# A nanobody against a Thermofilum nucleotidyltransferase domain protein

The target is a polymerase beta nucleotidyltransferase domain-containing protein from Thermofilum sp., possibly represented here by a single domain.

Target sequence: MDREILKIIRNSILDVAERYNIEIDRIILFGSRARGDHREDSDWDILIIVRDFYGKRVLDDFWLDVKRKLVGEGIISEILVVDREKYERYRHLTGFVYYWAEKEGILVT

Starting nanobody (VHH): QVQLQESGGGLVQAGGSLRLSCAASGNTSGAPIMGWYRQAPGKEREFVAAISIGGTTVYADSVKGRFTISRDNAKNTVYLQMNSLKPEDTAVYYCASLQYGYWGQGTQVTVSS

Here is the predicted structure of the unmutated complex.
């Protein structure tokens, strides 16, 4: 069941990204659902790694439209958006969520 | 408590069509993603199709182009239109609420050659 829901999440993110001409590098499920210790009502914690920095306004608008799309699908989510350069810079530092997404996350795409 | 009631199963000849229905009752605001799974004798339960409350659909490769999932949100009912049926589609079909892991009782679909 989680696999099928993740396909809906993936398709929703890719549809919004196409509208913004944003290239997705990776989508990572993290948090309790990736660890397998979640409740049925737990949020879907999603890290979206975009290929380039498209500017703060563009990425904020993209984040908002992804959030709106997933709400419309009935999916309660926590969405983080980061460009690939920033992800690679910080993914080894334990104070950043990128570390835990790298270590415990499930690649969605 | 969400209850899922399936209907529309039966016996059909290969190449024929069936339409399955699944009515959700109880606290149905908690069934935003619904779908169909199937289980043939001696096989594991497998995914068939799912639809979100927003209308986004997902299909197993084995049924793409032949099966169509749809929903009527006002009736809290999900449908599976099954066309061009094959003997390998023979299974018990289960309605599911994917986010909360609720299952219907199952409905038998038998496709004869």

Numbering runs sequentially along each chain, without an antibody scheme. The target site joins an N-terminal stretch (M1, E4, I5, K7, I8) to a helix end and its adjoining loop (K69, G72, E73, G74, I75), with E40 nearby.

Every structure and binding effect described here is computed, and none has been measured. Each step changes the nanobody's best design so far, called the parent.

## The binding loops across the site

Step 1. What does T56→K do in CDR2, where threonine rests against target I8 and hydrogen-bonds to target E73?

Prediction: The variant is expected to be a much weaker binder, with no reliable bound pose. A nearby glutamate might seem to invite lysine, but the long side chain probably lacks room.

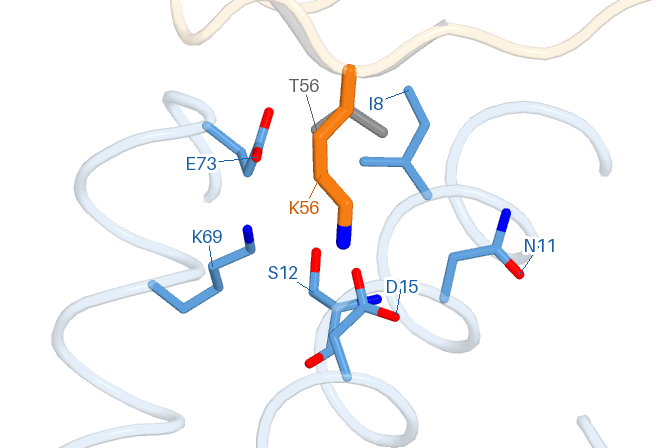
T56→K overlaid on the parent's pose, with the old side chain gray, the new one orange and target residues, including I8 and E73, blue. Only one of the repeated predictions is pictured each time, with dashes for its possible hydrogen bonds; some don't hold up in repeat predictions, and the text doesn't count them.

Step 2. CDR3's Q99 only grazes target I5, E40, W44, G74 and I75. How does Q99→L fare?

Prediction: It is expected to reduce affinity sharply, leaving the nanobody's placement uncertain. The contacts do not explain why, since these neighbours are mostly nonpolar.

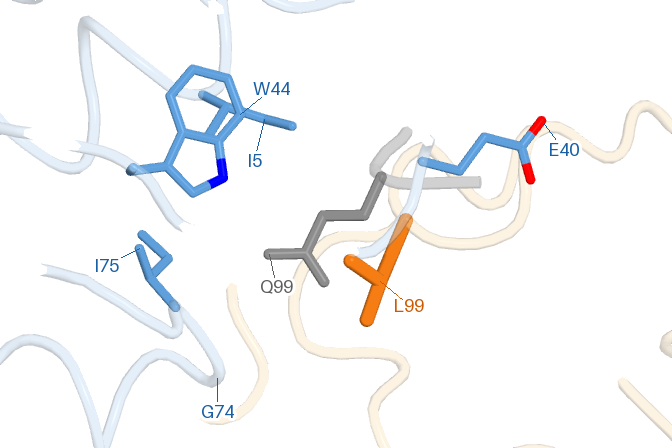
Q99→L overlaid on the parent's pose, near target I5, G74 and I75.

Step 3. What follows from I33→F in CDR1, where isoleucine nestles against target I5, I8 and I75?

Prediction: The change is predicted to be very harmful, and no dependable complex emerges. A rigid ring may be too bulky for this aliphatic cluster.

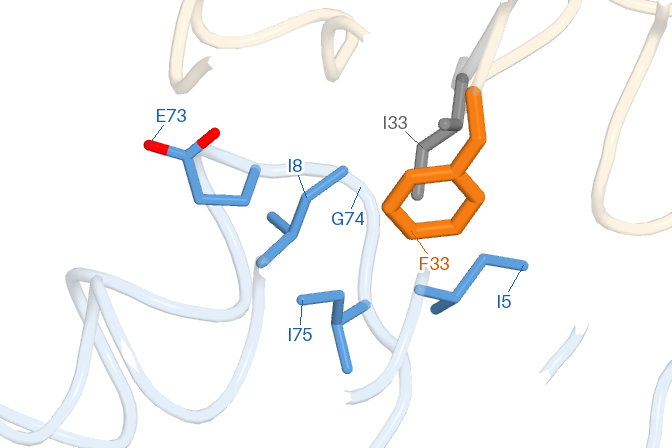
I33→F beside target I5, I8 and I75.

Step 4. What if S52→A, G55→D, T56→V and Y100→W come together? In CDR2, S52 and T56 hydrogen-bond to target E73 and G55 brushes it, while CDR3's Y100 grazes target E40.

Prediction: This design is predicted to bind far more weakly, with no settled pose. Losing both hydroxyl partners of target E73 is a plausible cause, though no change is isolated.

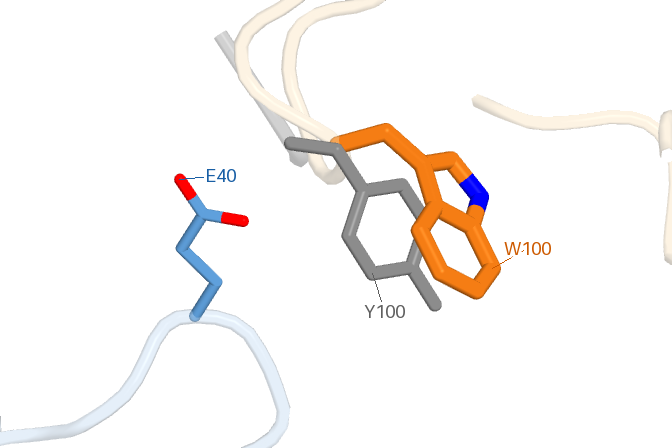
Y100→W overlaid on the parent's pose, near target E40.

Step 5. How do S52→R, T56→Y, Y100→F and G101→S combine? The first two replace the same partners of target E73; Y100 and G101 lightly touch target E40 and M1, respectively.

Prediction: They are expected to reduce affinity greatly, and the binding geometry is unresolved. Two large side chains may crowd CDR2, although the CDR3 changes could contribute.

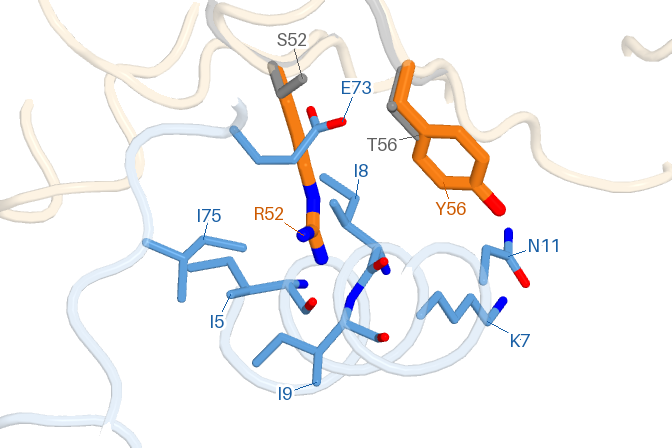
S52→R and T56→Y overlaid on the parent's pose, near target I8 and E73.

Step 6. What about S52→N, G54→A, L98→T and Q99→L? S52 hydrogen-bonds to target E73, G54 shares a backbone hydrogen bond with target G72, L98 lies against target M1, E4 and I5, and Q99 makes glancing contacts.

Prediction: A much weaker binder is expected, without a trustworthy pose. Smaller, more polar threonine may cover the target's N-terminus poorly, but the four effects cannot be separated.

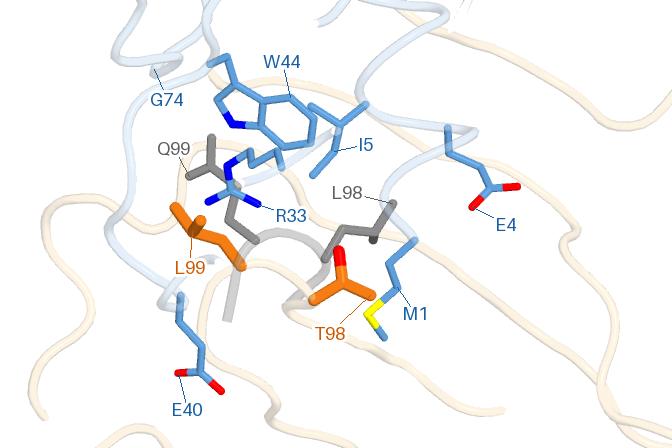
Q99→L and L98→T overlaid on the parent's pose, near target M1, E4 and I5.

Step 7. What does L98→F do to the CDR3 contact with target M1, E4 and I5?

Prediction: It is predicted to be strongly harmful, and the complex cannot be modelled reliably. Both side chains are hydrophobic, so leucine's size and shape probably matter.

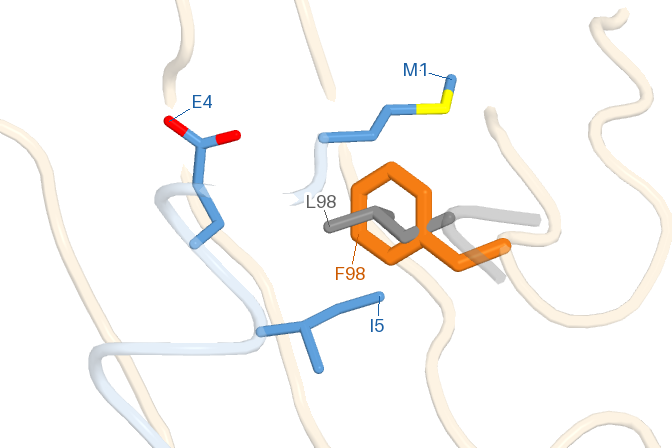
L98→F overlaid on the parent's pose, near target M1, E4 and I5.

Step 8. How do P32→H, G54→L, Q99→L and Y102→V act together? CDR1's P32 rests on target G74, G54 bonds to the backbone of target G72, Q99 skims the surface, and CDR3's Y102 has no lasting contact.

Prediction: The set is expected to enhance affinity, and this design becomes the parent. H32 meets target E73 and G74, L54 trades the backbone bond for packing against target G72 and E73, L99 covers target I5 and G74, and V102 grazes target M1. Packing lapses between I33 and target I5, and between S52 and target E73.

Broader coverage of the helix end and loop may explain the gain. Q99→L alone is predicted to be very harmful, so its effect seems to depend on its companions.

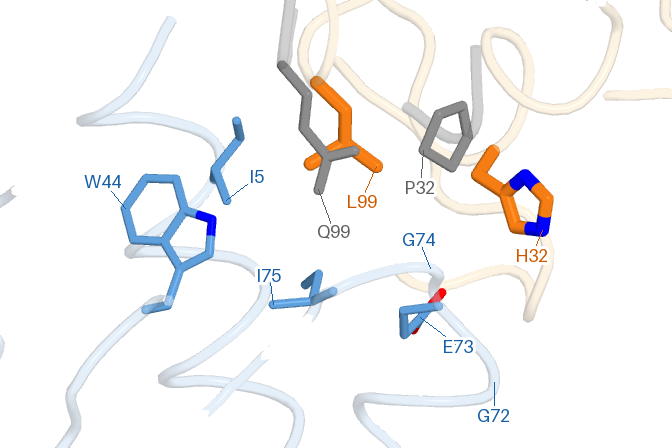
Q99→L and P32→H beside target I5, E73 and G74.

## Around the target's helix end and N-terminus

Step 9. With L99 now against target I5 and G74, what does L99→N do?

Prediction: The variant is predicted to bind much more weakly and has no clear pose. Asparagine is similar in size, but its amide is probably a poor partner for this nonpolar patch.

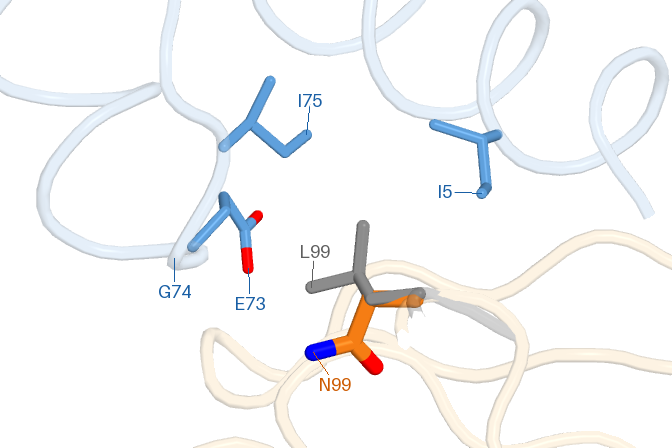
L99→N overlaid on the parent's pose, near target I5 and G74.

Step 10. What comes of I33→P, Y100→L, G101→Y and V102→F? I33 sits against target I8 and I75, Y100 has no persistent contact, and G101 and V102 brush target M1.

Prediction: The combination is predicted to be very harmful, leaving the pose in doubt. Proline may distort CDR1, or the new rings may disturb CDR3.

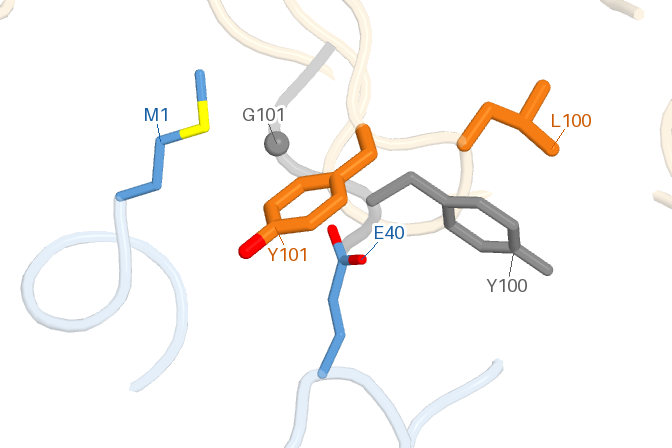
G101→Y and Y100→L overlaid on the parent's pose, near target M1 and E40.

Step 11. L54 lies over target G72 and E73. What happens when L54→G restores the starting residue?

Prediction: The reversal is expected to reduce affinity steeply, and no convincing pose remains. This isolates leucine as important in this parent, probably for its packing or for restraining CDR2.

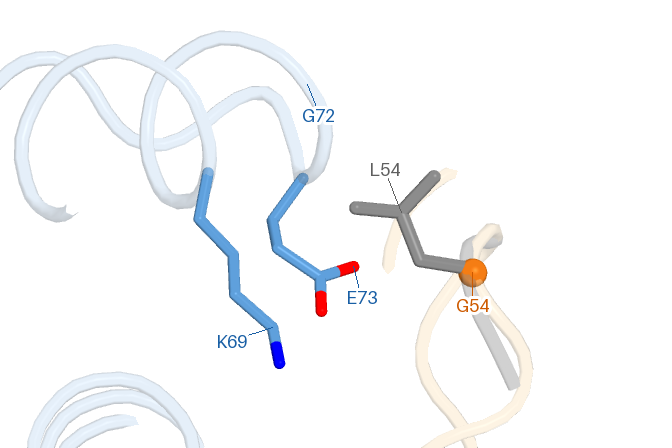
L54→G overlaid on the parent's pose, near target K69, G72 and E73.

Step 12. How does S97→E fare in CDR3, where serine hardly reaches target M1?

Prediction: A weaker binder is expected. E97 also just grazes target M1. Elsewhere, target E73 loses its packing with H32 and its hydrogen bond with T56 but gains a backbone hydrogen bond with I53, and I33 regains target I5. These shifts suggest an indirect effect on how the loops sit.

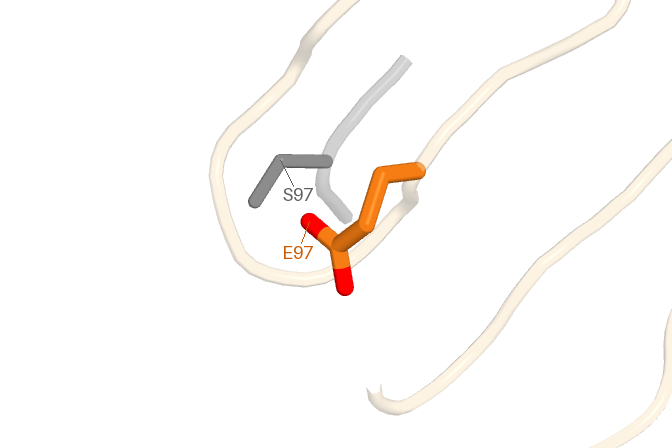
S97→E, with no target residue close enough to draw.

Step 13. What does L54→Y do where leucine covers target G72 and E73?

Prediction: The design is predicted to bind more weakly. Y54 keeps both contacts and adds target K69, while S52 again presses against target E73. The added contacts do not explain the loss; a flat ring may simply fit less well.

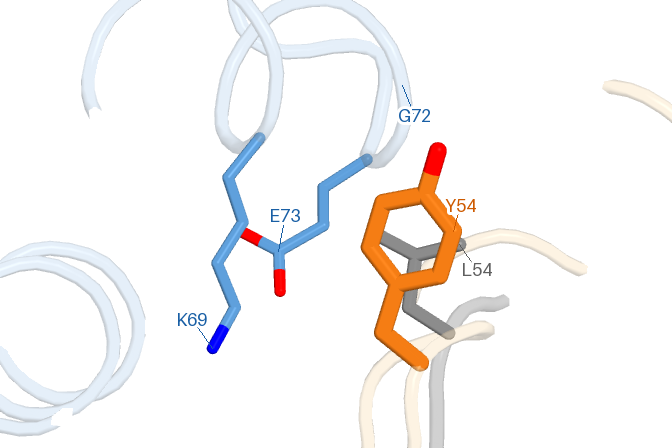
L54→Y beside target K69, G72 and E73.

Step 14. How does I33→F behave in this parent, where isoleucine contacts target I8 and I75?

Prediction: Again it is expected to be a far weaker binder, with no dependable placement. The same result in two backgrounds suggests limited room for a ring.

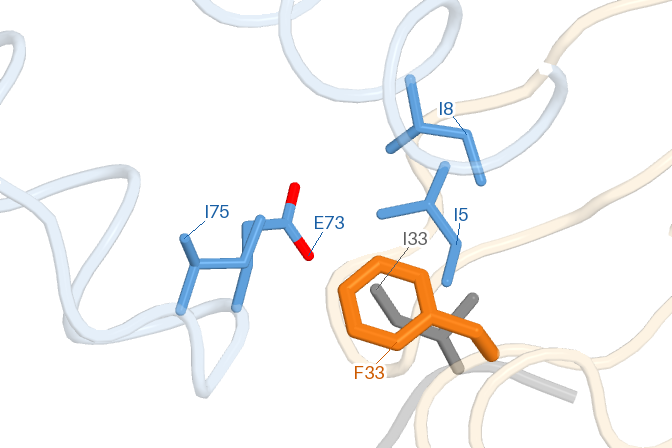
I33→F among target I5, I8, E73 and I75.

## CDR3 and CDR2 along the edges of the site

Step 15. What is the effect of Y100→Q, at a CDR3 position with no stable target contact?

Prediction: The change is predicted to be helpful and is carried into the parent. Q100 only brushes target E40, so contacts explain little. A smaller polar residue may suit this peripheral position.

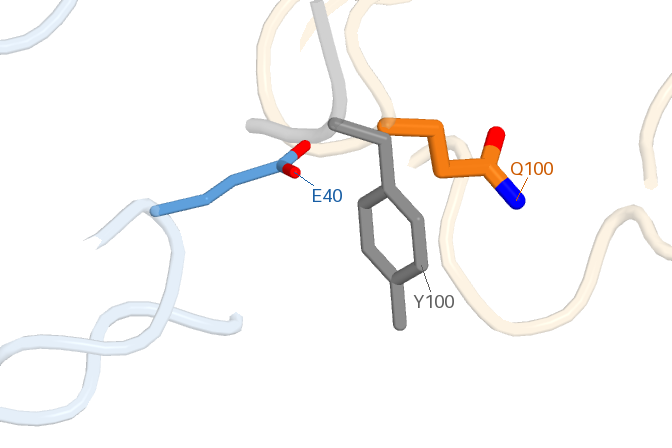
Y100→Q near target E40.

Step 16. What does S97→H do, given serine's faint contact with target M1?

Prediction: It is expected to reduce affinity greatly. H97 makes the same faint contact. Since glutamate is also disfavored, the base of CDR3 may need a small side chain to keep its shape.

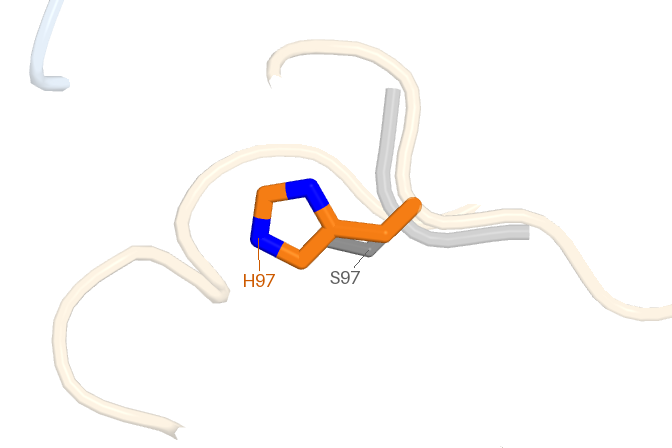
S97→H, with no target residue within drawing range.

Step 17. T56 now touches target I8 and N11 and hydrogen-bonds to target E73. What follows from T56→A?

Prediction: This variant is predicted to bind more tightly and becomes the parent. A56 just skims target E73, T57 loses a backbone hydrogen bond with target N11, and V58 leaves target I8, while L99 gains target I75. A smaller residue may let the nanobody settle toward the target loop, outweighing the lost bonds.

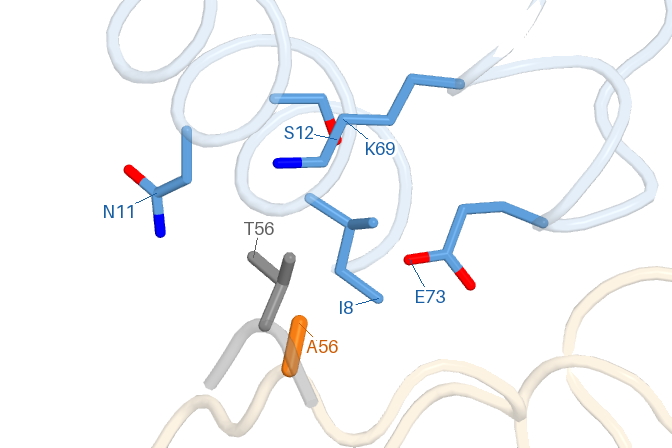
T56→A beside target I8, N11 and E73.

Step 18. What does L99→N do now that leucine spans target I5, G74 and I75?

Prediction: It is predicted to be very harmful. N99 merely grazes target I5 and E40. New packing of I33, I53 and L98 against target I5, E73 and E4, respectively, apparently cannot replace leucine's hydrophobic contact.

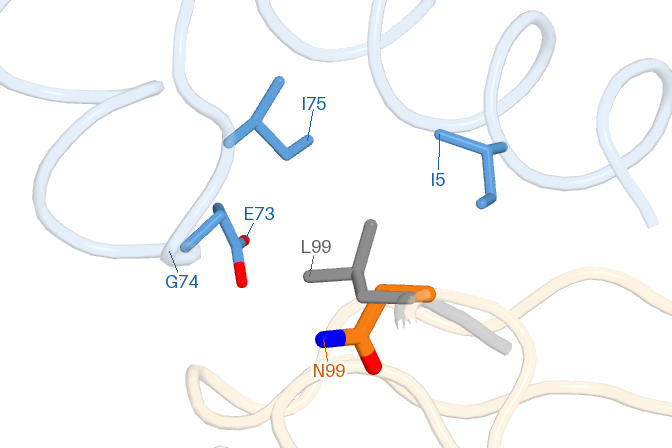
L99→N beside target I5, G74 and I75.

Step 19. How does L54→F fare, where leucine rests on target G72 and E73 and makes a backbone hydrogen bond with the latter?

Prediction: The design is expected to be a much weaker binder. F54 keeps the packing but loses the hydrogen bond. As with tyrosine, the ring probably fits the helix end less well than leucine does.

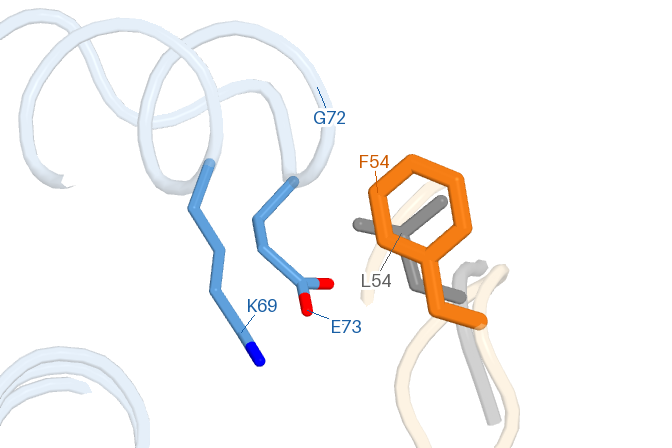
L54→F beside target K69, G72 and E73.

## The whole interface

The best design comes from step 17 and is predicted to bind far more tightly than the start, with a confidently modelled interface. It carries P32→H, G54→L, T56→A, Q99→L, Y100→Q and Y102→V.

Final sequence: QVQLQESGGGLVQAGGSLRLSCAASGNTSGAHIMGWYRQAPGKEREFVAAISILGATVYADSVKGRFTISRDNAKNTVYLQMNSLKPEDTAVYYCASLLQGVWGQGTQVTVSS

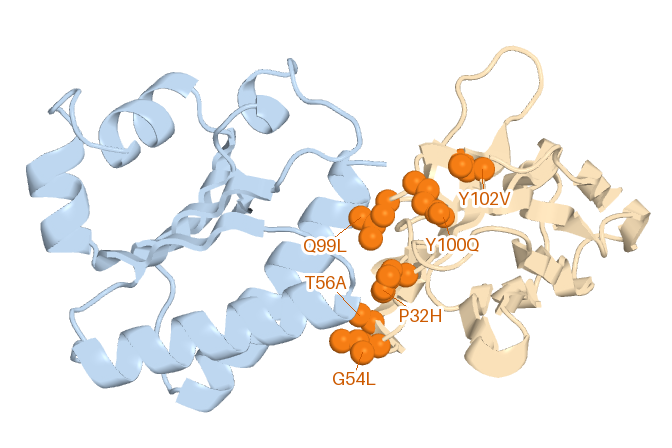
The final complex, with the target pale blue, the binder pale orange and side chains that differ from the start as orange spheres.

The predictions favor branched aliphatic side chains at four binder positions: I33 against target I8 and I75, L54 over target G72 and E73, L98 against target M1 and I5, and L99 across target I5, G74 and I75. L99 is favored only alongside the other changes of step 8.

Around these, binder H32 meets target E73 and G74, and S52 hydrogen-bonds to target E73. Framework residues Y37, F47, V58 and W103 cover target M1, E4 and K7, with Y37 hydrogen-bonding to the glutamate. None of these supporting positions is tested alone.

The predictions also favor small residues at binder positions 56 and 97, and glutamine over tyrosine at 100. They argue against aromatic rings at 33, 54 and 98, lysine at 56 and, once the leucines are in place, glycine at 54 or asparagine at 99.